Biochemist: An arginine sits on a strand of our target, the photosystem II reaction center protein Psb28 from Prochlorococcus marinus, and an antibody Fv is modelled against it.

The target reads: MSSSKINPAIQFYEGVDETAIPEIRLTRSKDGKTGQAIFVFQKPDALSEATTGDITGMTLIDDEGALKTREVKARFLNGEPSAIEATYTWKTESDFERFMRFAERYAKKNGLGYSSK

The starting Fv reads: VH: QVQLVQSGAEVKKPGASVKVSCKASGYDDISTSIHWVRQAPGQGLEWMGRILIYNGDTKYAPRLQDRVTMTRDTSTSTVYMELSSLRSEDTAVYYCARANMFNNRFDYWGQGTTVTVSS VL: DVVMTQSPLSLPVTLGQPASISCKSSQSLANVNGVNLLNWFQQRPGQSPRRLIYEASNRASGVPDRFSGSGSGTDFTLKISRVEAEDVGVYYCMQSYETPFTFGQGTRLEIK

This is the structural model for those sequences.
């Protein structure tokens, strides 16, 4: 079953959209072809007391499909999990452009200063 | 450690232009955006616009868009804000501030640059 | 443009007592997931602004826990549970929901 229109989302659990807005830091190699997006989610839903599953990855979802990473780790403050850090790596300019299309769609959905005016 | 260091104070006459610089270590994080915010004497804060480091795209406050230009020079890790056709009401402290382009959380502010416009 | 209205504009407070600052926006600042894109900054005398609160209620790194933010939609509050001498300054709310980003007028907190 396919859909031509999917709201952009980030999930740590299949089918469960994360509502916390991450900081996304981008680094690129000097030739511009490879790089990383490092996501930091402060107090994400995925770490709430209501969730009981293990976090094994992060999925970025939009109408072009899904981008996935298993590079996910928790950060702790005073012995308690307080943040999730996830790393998505691209290896080509095309992969970077695909990631940037997701990121812009996600930001626009969340109203992050992306007015049409 | 991010530091934003701005150029020094300027005194200008009406009708002139001013160009303020903001230098930061760490512009290799291409998700950085630099915002400019000004504060007239005894007044509040006014957002002027922002520039994205990775591609140089700008967005300006509509009130200022005909007079403001923001540029960046990645080789020197410096952003510039130029305001033209200066008027006395442009007298203010001009701040640069760093944010992440995807959440717009301002985290570091420059020390401010005083621009005085007087006859 | 979104208009941000703060009250009070001047807030004299006795050391050790609580302080409360209101910020109201001309439209809702909640995004589609209910996250309120409202920020608080502190500007001490002679200094640049510094971040206090993002997304209405999240304390920025290094901000003491006596500062708290609350509210949703159009009505927001910054509270200081016990005012200390270093809290003197001007407090601004700012919406980052849509450009141009806009600030409240500022609230000057003074020790009386």
């Amino acid at each position: 079953m396919s859909s031509s229109k999917i709201n952009p989302a980030i999930q740590f659990y299949e089918g469960v959209d994360e509502t916390a807005i991450p900081e996304i830091r981008l680094t690129r190699s000097k030739d511009g072809k490879t790089g990383q997006a490092i996501f930091v989610f402060q107090k994400p839903d995925a770490l709430s007391e209501a969730t009981t599953g293990d976090i094994t990855g992060m999925t970025l979802i939009d109408d072009e499909g899904a981008l996935k990473t298993r590079e996910v780790k928790a950060r702790f403050l005073n012995g308690e999990p307080s943040a999730i850090e996830a790393t998505y790596t691209w290896k080509t300019e095309s992969d970077f452009e695909r990631f940037m299309r997701f990121a812009e769609r996600y930001a626009k959905k969340n109203g992050l200063g992306y007015s049409s005016k | 450690q991010v530091q934003l260091v701005q150029s020094g104070a300027e005194v200008k006459k009406p009708g002139a232009s001013v160009k303020v610089s903001c230098k930061a270590s760490g512009y290799d994080d291409i998700s950085t955006s630099i915002h400019w915010v000004r504060q007239a004497p005894g007044q509040g804060l006014e957002w002027m616009g922002r520039i994205l480091i990775y591609n140089g795209d700008t967005k300006y406050a509509p009130r200022l868009q005909d007079r403001v230009t923001m540029t960046r020079d990645t080789s020197t890790s410096t952003v510039y804000m130029e305001l033209s056709s200066l008027r006395s009401e442009d007298t203010a402290v001009y701040y640069c501030a760093r944010a992440n382009m995807f959440n717009n959380r301002f985290d570091y502010w420059g020390q401010g640059t005083t621009v005085t416009v007087s006859s | 443009d979104v208009v941000m209205t703060q009250s009070p504009l001047s807030l004299p407070v006795t050391l050790g007592q609580p302080a409360s600052i209101s910020c109201k926006s001309s439209q809702s600042l909640a995004n589609v997931n209910g996250v309120n894109l409202l920020n608080w900054f502190q500007q001490r005398p002679g200094q640049s602004p510094r971040r206090l609160i993002y997304e209405a209620s999240n304390r920025a790194s290094g901000v003491p826990d006596r500062f708290s933010g609350s509210g949703s939609g159009t009505d927001f509050t910054l509270k200081i549970s016990r005012v200390e001498a270093e809290d003197v300054g001007v407090y601004y709310c700012m919406q980052s929901y849509e450009t141009p980003f806009t600030f409240g007028q500022g609230t000057r907190l003074e020790i009386k």

How do they meet?

Structural biologist: The structures are computed, not measured, so every binding effect is a prediction too. Numbering runs sequentially along each chain, and residues without a VH or VL prefix are the target's. That arginine, Arg25, pairs with VH Asp29. VH Ser31 and VH Asn100 hydrogen-bond to the strand's backbone, VH Tyr54 and VH Phe102 lie against helical Met100, and VL reaches toward Asn110.

Biochemist: What is the expected binding outcome of VH p.Tyr54Phe?

Structural biologist: Probably diminished binding. The ring keeps Met100 and adds Phe96, but elsewhere VL Asn31 loses a hydrogen bond to Asn110. The deleted hydroxyl has no clear partner in the starting model, so the local contacts don't explain the drop.

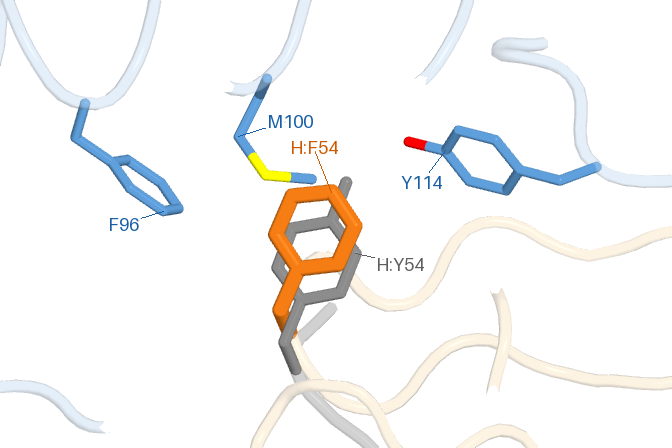
VH p.Tyr54Phe, with the old side chain gray, the new one orange, and target Phe96, Met100 and Tyr114 blue. In every panel, a dashed line is a polar contact in that particular model; the discussion ignores those that don't recur across predictions.

Biochemist: Does the VH p.Ser31Ile mutant enhance binding?

Structural biologist: No, it is predicted to reduce binding. Serine hydrogen-bonds to the backbone of Ile24 and Leu26. Isoleucine rests against both and against Met100, but has no hydroxyl. Extra nonpolar contact apparently cannot repay the lost bonds to the strand.

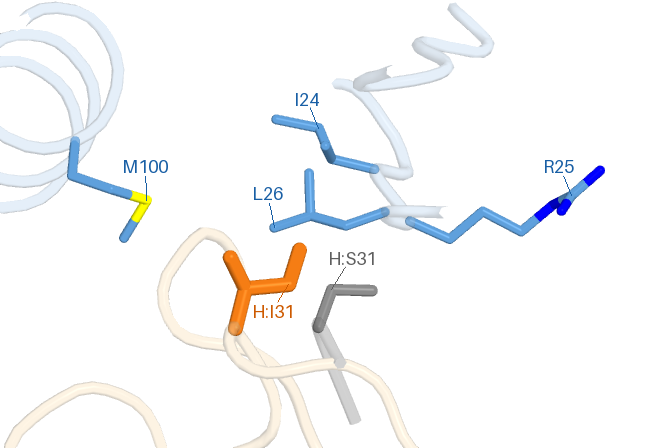
VH p.Ser31Ile beside target Ile24, Leu26 and Met100.

Biochemist: Suppose someone swaps in VL p.Asn33Tyr. Is that an upgrade?

Structural biologist: No, more of a wash in the prediction. Asparagine touches Thr19 and hydrogen-bonds to Asn110. Tyrosine gives up that bond while spreading across Asp17, Thr19 and Asn110, which may be an even trade.

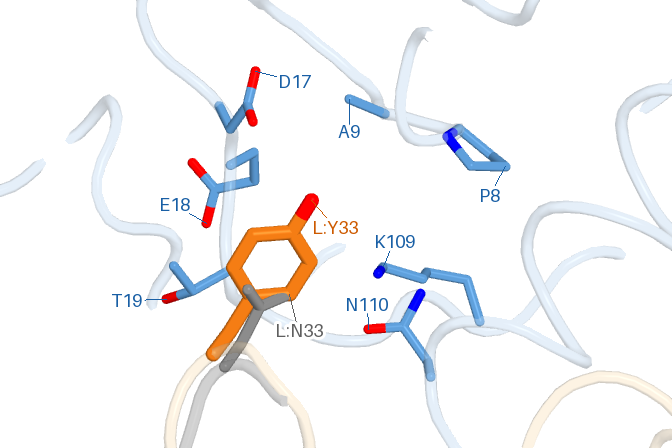
VL p.Asn33Tyr near target Asp17, Thr19 and Asn110.

Biochemist: What should we expect from VL p.Tyr97Leu?

Structural biologist: Probably unchanged binding. Either side chain in this CDR-L3 position only grazes Gly111, Leu112 and Gly113, so the aromatic ring seems to contribute little.

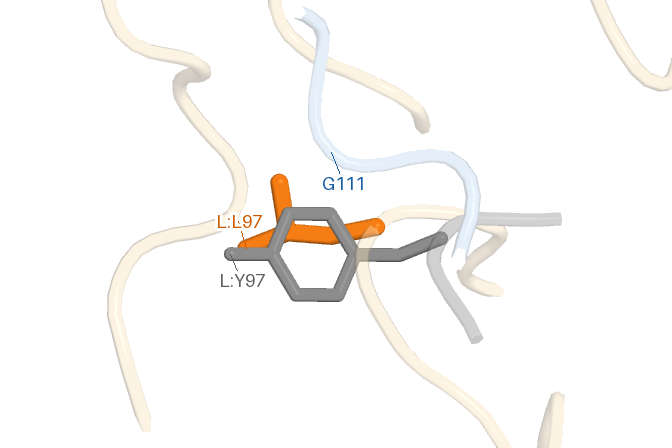
VL p.Tyr97Leu with target Gly111.

Biochemist: Does VH p.Asp29Glu strengthen binding?

Structural biologist: Yes, predicted binding improves, and this mutant becomes the parent sequence, the best so far and the basis for comparison. Glutamate keeps the salt bridge and close contact with Arg25, although it loses a hydrogen bond to the Leu26 backbone and approaches the like-charged Glu23. The charge pairing survives, but these contacts offer no clear reason for the gain.

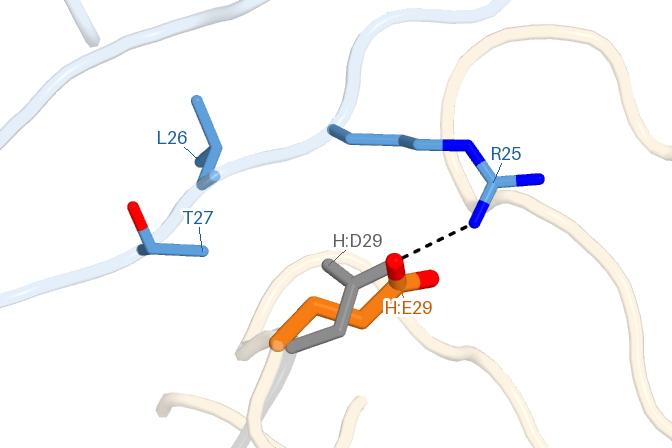
VH p.Asp29Glu alongside target Arg25, Leu26 and Thr27.

Biochemist: Would VH p.Met101Leu be an upgrade on that?

Structural biologist: No, the models call it a wash. Methionine in this CDR-H3 position skims Met100 and Tyr114, whereas branched leucine settles against Ile24 and Tyr114. Lost VL contacts with Asn110 and Leu112 may offset the closer fit.

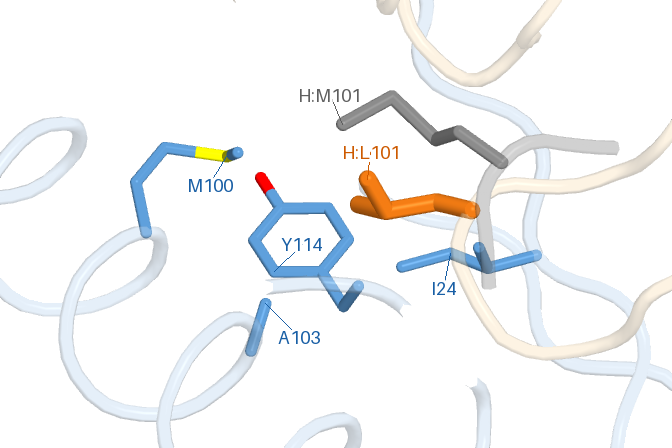
VH p.Met101Leu among target Ile24, Met100 and Tyr114.

Biochemist: What is the expected outcome of VH p.Asn100Tyr?

Structural biologist: Probably greatly diminished binding. Asparagine hydrogen-bonds to the Ile24 backbone. Tyrosine still touches Glu23 but bonds to Arg25 instead, while VH Ser31 loses its own bond to Ile24 and VH Glu29 no longer lies against Arg25. The bulky ring appears to disturb the whole arrangement along the strand.

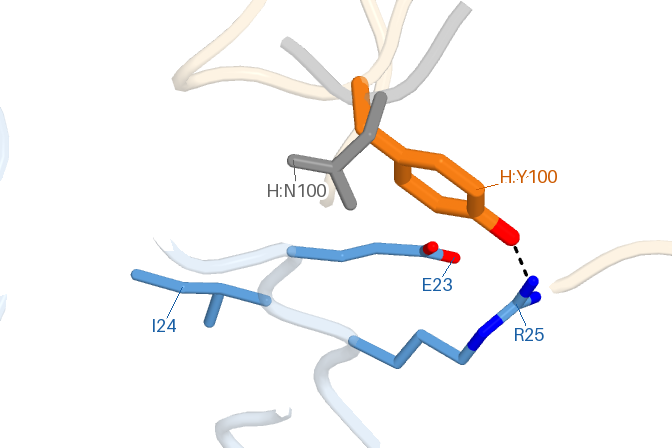
VH p.Asn100Tyr beside target Glu23, Ile24 and Arg25.

Biochemist: Does VH p.Ile30Leu enhance binding?

Structural biologist: Yes, slightly, by prediction, and it joins the parent sequence. Leucine keeps the contacts with Leu26 and Arg28, though this model lacks isoleucine's Phe96 contact and the main-chain hydrogen bond to Leu26. Moving the branch point outward might ease the fit of CDR-H1, but that is conjecture.

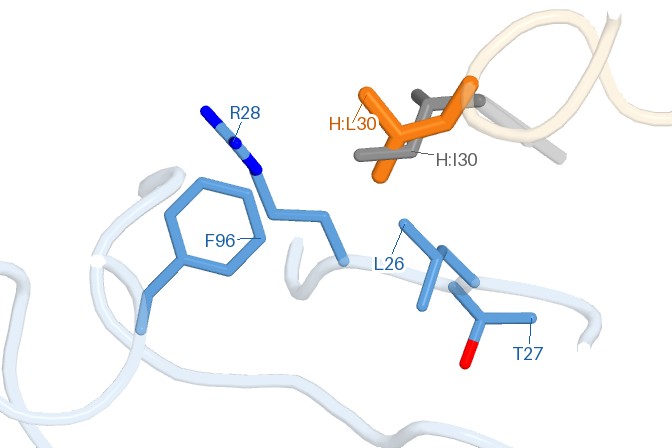
VH p.Ile30Leu with target Leu26, Arg28 and Phe96.

Biochemist: Suppose VH p.Asn100Asp and VL p.Ser96Asn go in together. An upgrade?

Structural biologist: No, a predicted downgrade, with a shifted pose. VH Asp100 loses the bond to the Ile24 backbone and merely brushes the strand, while VL Asn96 loses serine's faint contact with Gly111 through Gly113. Aspartate lacks asparagine's hydrogen-bond donor and might be repelled by Glu23, but neither swap can be blamed alone.

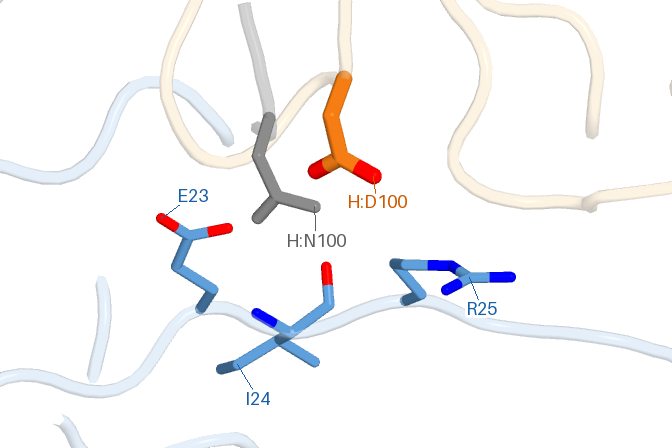
VH p.Asn100Asp near target Glu23, Ile24 and Arg25.

Biochemist: What is expected of VH p.Tyr54Phe in the current parent sequence?

Structural biologist: Probably diminished binding again. Phenylalanine adds Phe96 to the Met100 contact as before, but VH Ser31 and VH Phe102 stop nestling against Leu26. A more hydrophobic ring may gain locally at its neighbours' expense.

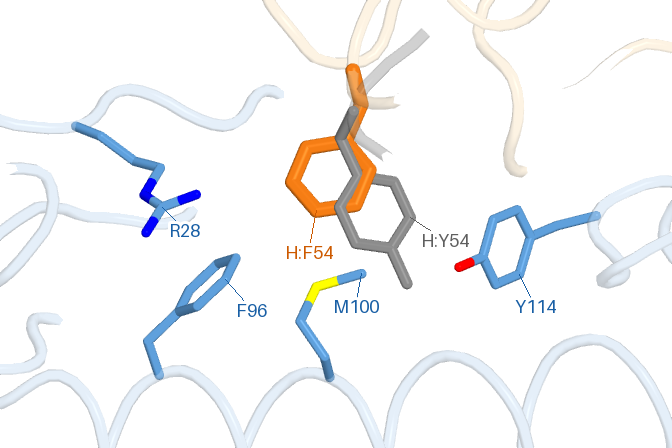
VH p.Tyr54Phe among target Arg28, Phe96, Met100 and Tyr114.

Biochemist: Does the VH p.Leu52Met mutant bind better?

Structural biologist: No, computed binding is weaker. Leucine in this CDR-H2 position sits against Tyr114, which methionine hardly reaches, and VH Met101 loses that ring too. A branched side chain may support the tyrosine better than a flexible one.

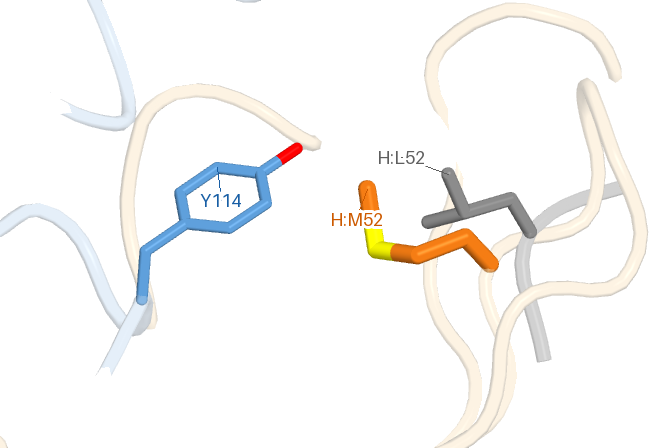
VH p.Leu52Met next to target Tyr114.

Biochemist: Would swapping in VH p.Asn104Asp be an upgrade?

Structural biologist: No, a downgrade in the models. Its hydrogen bond moves from the backbone of Leu112 to that of Gly113, and VH Phe102 leaves Leu26, although VH Arg98 gains a salt bridge with Glu23. Replacing an amide with a pure acceptor may reseat CDR-H3 less favorably.

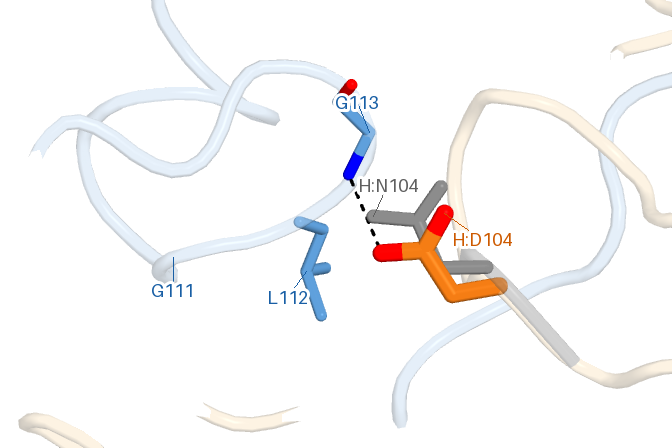
VH p.Asn104Asp beside target Gly111, Leu112 and Gly113.

Biochemist: What is the expected outcome of VH p.Asp57Glu with VL p.Asn33Arg?

Structural biologist: Probably improved binding, and both enter the parent sequence. VH Asp57 grazes Lys117, whereas glutamate has no lasting partner. VL Arg33 gives up asparagine's Thr19 contact and hydrogen bond to Asn110, which it now only brushes. The contacts don't account for the gain, and the credit cannot be divided.

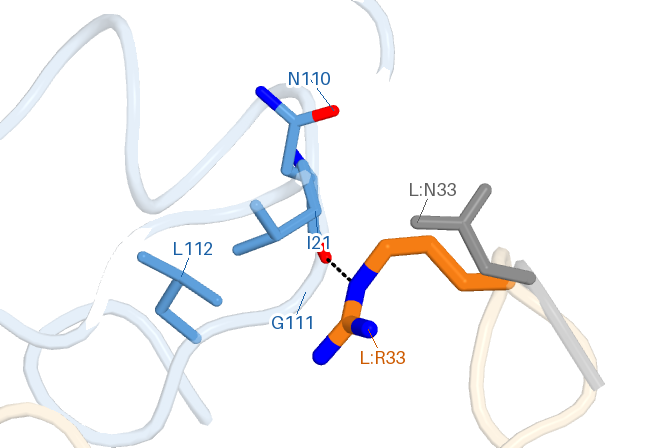
VL p.Asn33Arg near target Ile21, Asn110 and Leu112, with the old binder laid onto the new pose.

Biochemist: Does VH p.Ile53Ala enhance binding?

Structural biologist: No, predicted binding is essentially unaltered. The pose moves, but neither side chain holds a consistent contact with the target, which may be why trimming it costs so little.

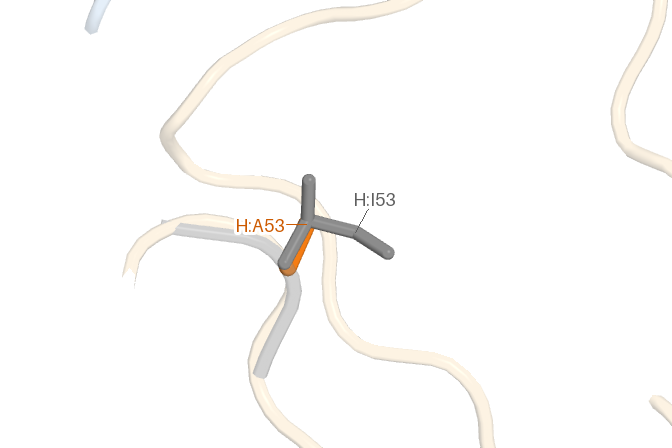
VH p.Ile53Ala, with no target residue close enough to draw.

Biochemist: Suppose someone introduces VL p.Asn36Tyr. Is that a step up?

Structural biologist: No, a predicted step down. Neither residue steadily engages the target, yet the pose shifts, VH Leu30 leaves Leu26, and VH Ser31 loses its bond to that residue's backbone. The larger side chain may act indirectly, by changing how the Fv sits.

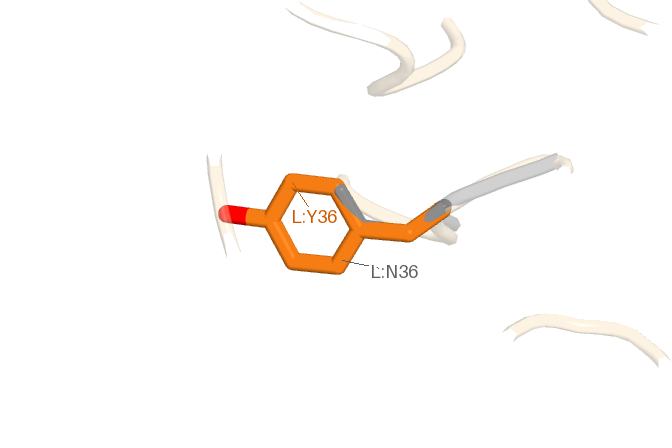
VL p.Asn36Tyr, with the old binder laid onto the new pose and no target residue within drawing range.

Biochemist: What should we expect from VH p.Tyr54Phe paired with VL p.Thr99Ser?

Structural biologist: Probably unchanged binding. In an altered pose, phenylalanine reaches Phe96 and Tyr114 as well as Met100, and serine skims Lys117 where threonine has no regular contact. Both the parent sequence and the companion swap differ from the earlier phenylalanine mutants, so we cannot say that serine compensates.

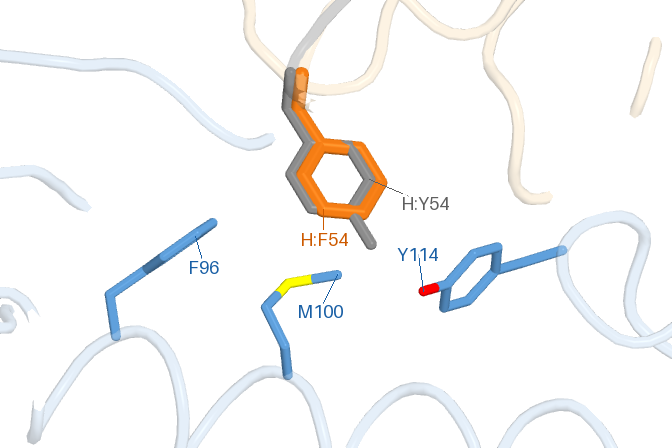
VH p.Tyr54Phe with target Phe96, Met100 and Tyr114.

Biochemist: Does the reversion VH p.Glu29Asp improve binding?

Structural biologist: No, modelled binding is about the same, so glutamate stays. The pose shifts and aspartate lies less closely along Arg25, but the salt bridge persists. In this background, charge seems to matter more than length.

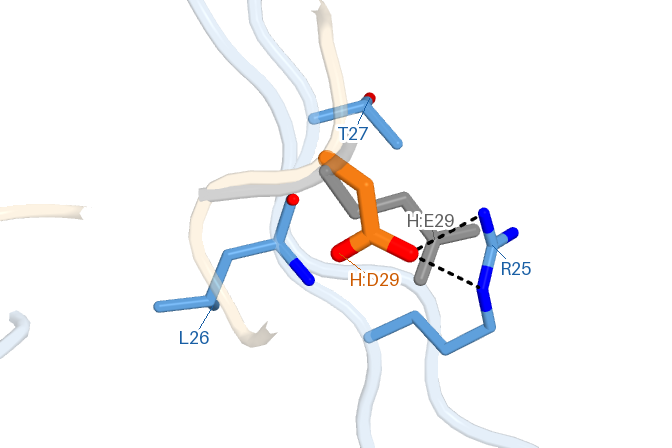
VH p.Glu29Asp alongside target Arg25, Leu26 and Thr27.

Biochemist: Would VH p.Phe102Asn plus VL p.Asn31Ser be an upgrade?

Structural biologist: No, a large predicted downgrade, and the Fv cannot be placed reliably enough to read new contacts. In the parent sequence, VH Phe102 covers Ile24, Leu26 and Ala103, while VL Asn31 scarcely meets Asn110. Putting a small polar group on that hydrophobic patch is the likelier cause, though the swaps aren't separated.

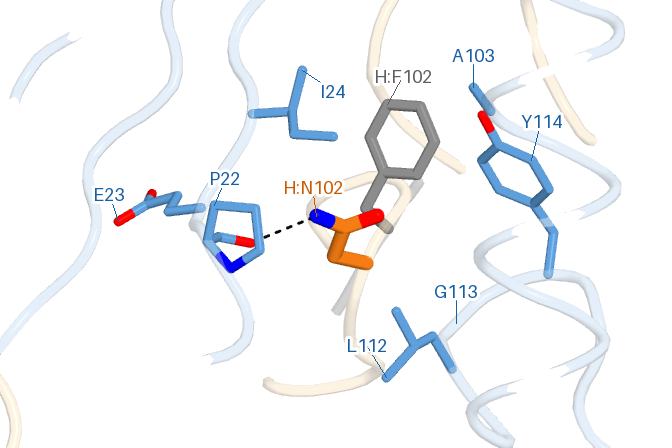
VH p.Phe102Asn with target Ile24, Ala103 and Tyr114.

Biochemist: What is the expected outcome of VH p.Lys59Asn?

Structural biologist: Probably unchanged binding. Lysine brushes Ser116 and Lys117, and asparagine brushes Gly113. Exchanging such glancing contacts seems to matter little.

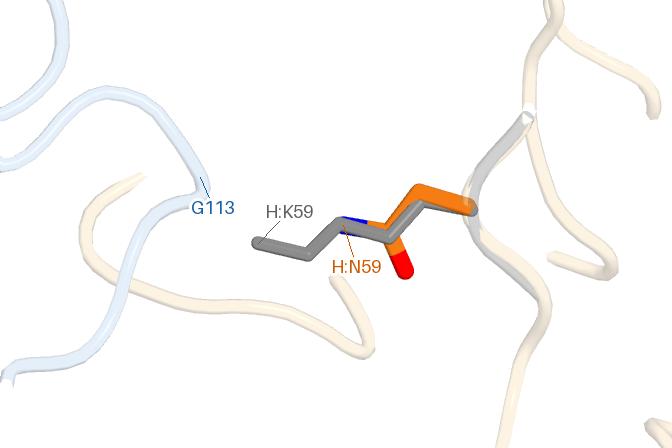
VH p.Lys59Asn near target Gly113, with the old binder laid onto the new pose.

Biochemist: Which design comes out best overall?

Structural biologist: The one carrying VH p.Asp29Glu, VH p.Ile30Leu, VH p.Asp57Glu and VL p.Asn33Arg. It is predicted to bind far better than the start, and its interface is modelled with confidence.

Its sequence is: VH: QVQLVQSGAEVKKPGASVKVSCKASGYDELSTSIHWVRQAPGQGLEWMGRILIYNGETKYAPRLQDRVTMTRDTSTSTVYMELSSLRSEDTAVYYCARANMFNNRFDYWGQGTTVTVSS VL: DVVMTQSPLSLPVTLGQPASISCKSSQSLANVRGVNLLNWFQQRPGQSPRRLIYEASNRASGVPDRFSGSGSGTDFTLKISRVEAEDVGVYYCMQSYETPFTFGQGTRLEIK

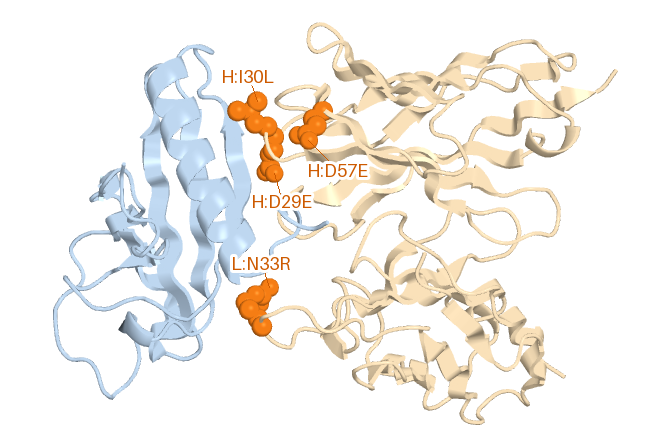
The whole final complex, with the target pale blue, the binder pale orange, and side chains that differ from the start as orange spheres.

Biochemist: So what does this target want from a binder?

Structural biologist: The predictions favor an interface carried by VH. Along the strand, they favor an acid at VH 29 facing Arg25, an aliphatic residue at VH 30 against Leu26, with leucine slightly ahead, and small, neutral hydrogen-bonding side chains, VH Ser31 and VH Asn100, for the backbone of Leu26 and Ile24.

Beside these they favor nonpolar cover: VH Phe102 over Ile24, Leu26 and Ala103, VH Tyr54 on Met100, and methionine or leucine at VH 101 against Tyr114. VH Glu57 and VL Arg33 are favored as a pair, for reasons the contacts leave open.

They argue against bulk at VH 31, VH 100 or VL 36, methionine at VH 52, aspartate at VH 104, and phenylalanine alone at VH 54. On the weaker evidence of paired swaps, they also disfavor an acid at VH 100 and a small polar replacement for VH Phe102.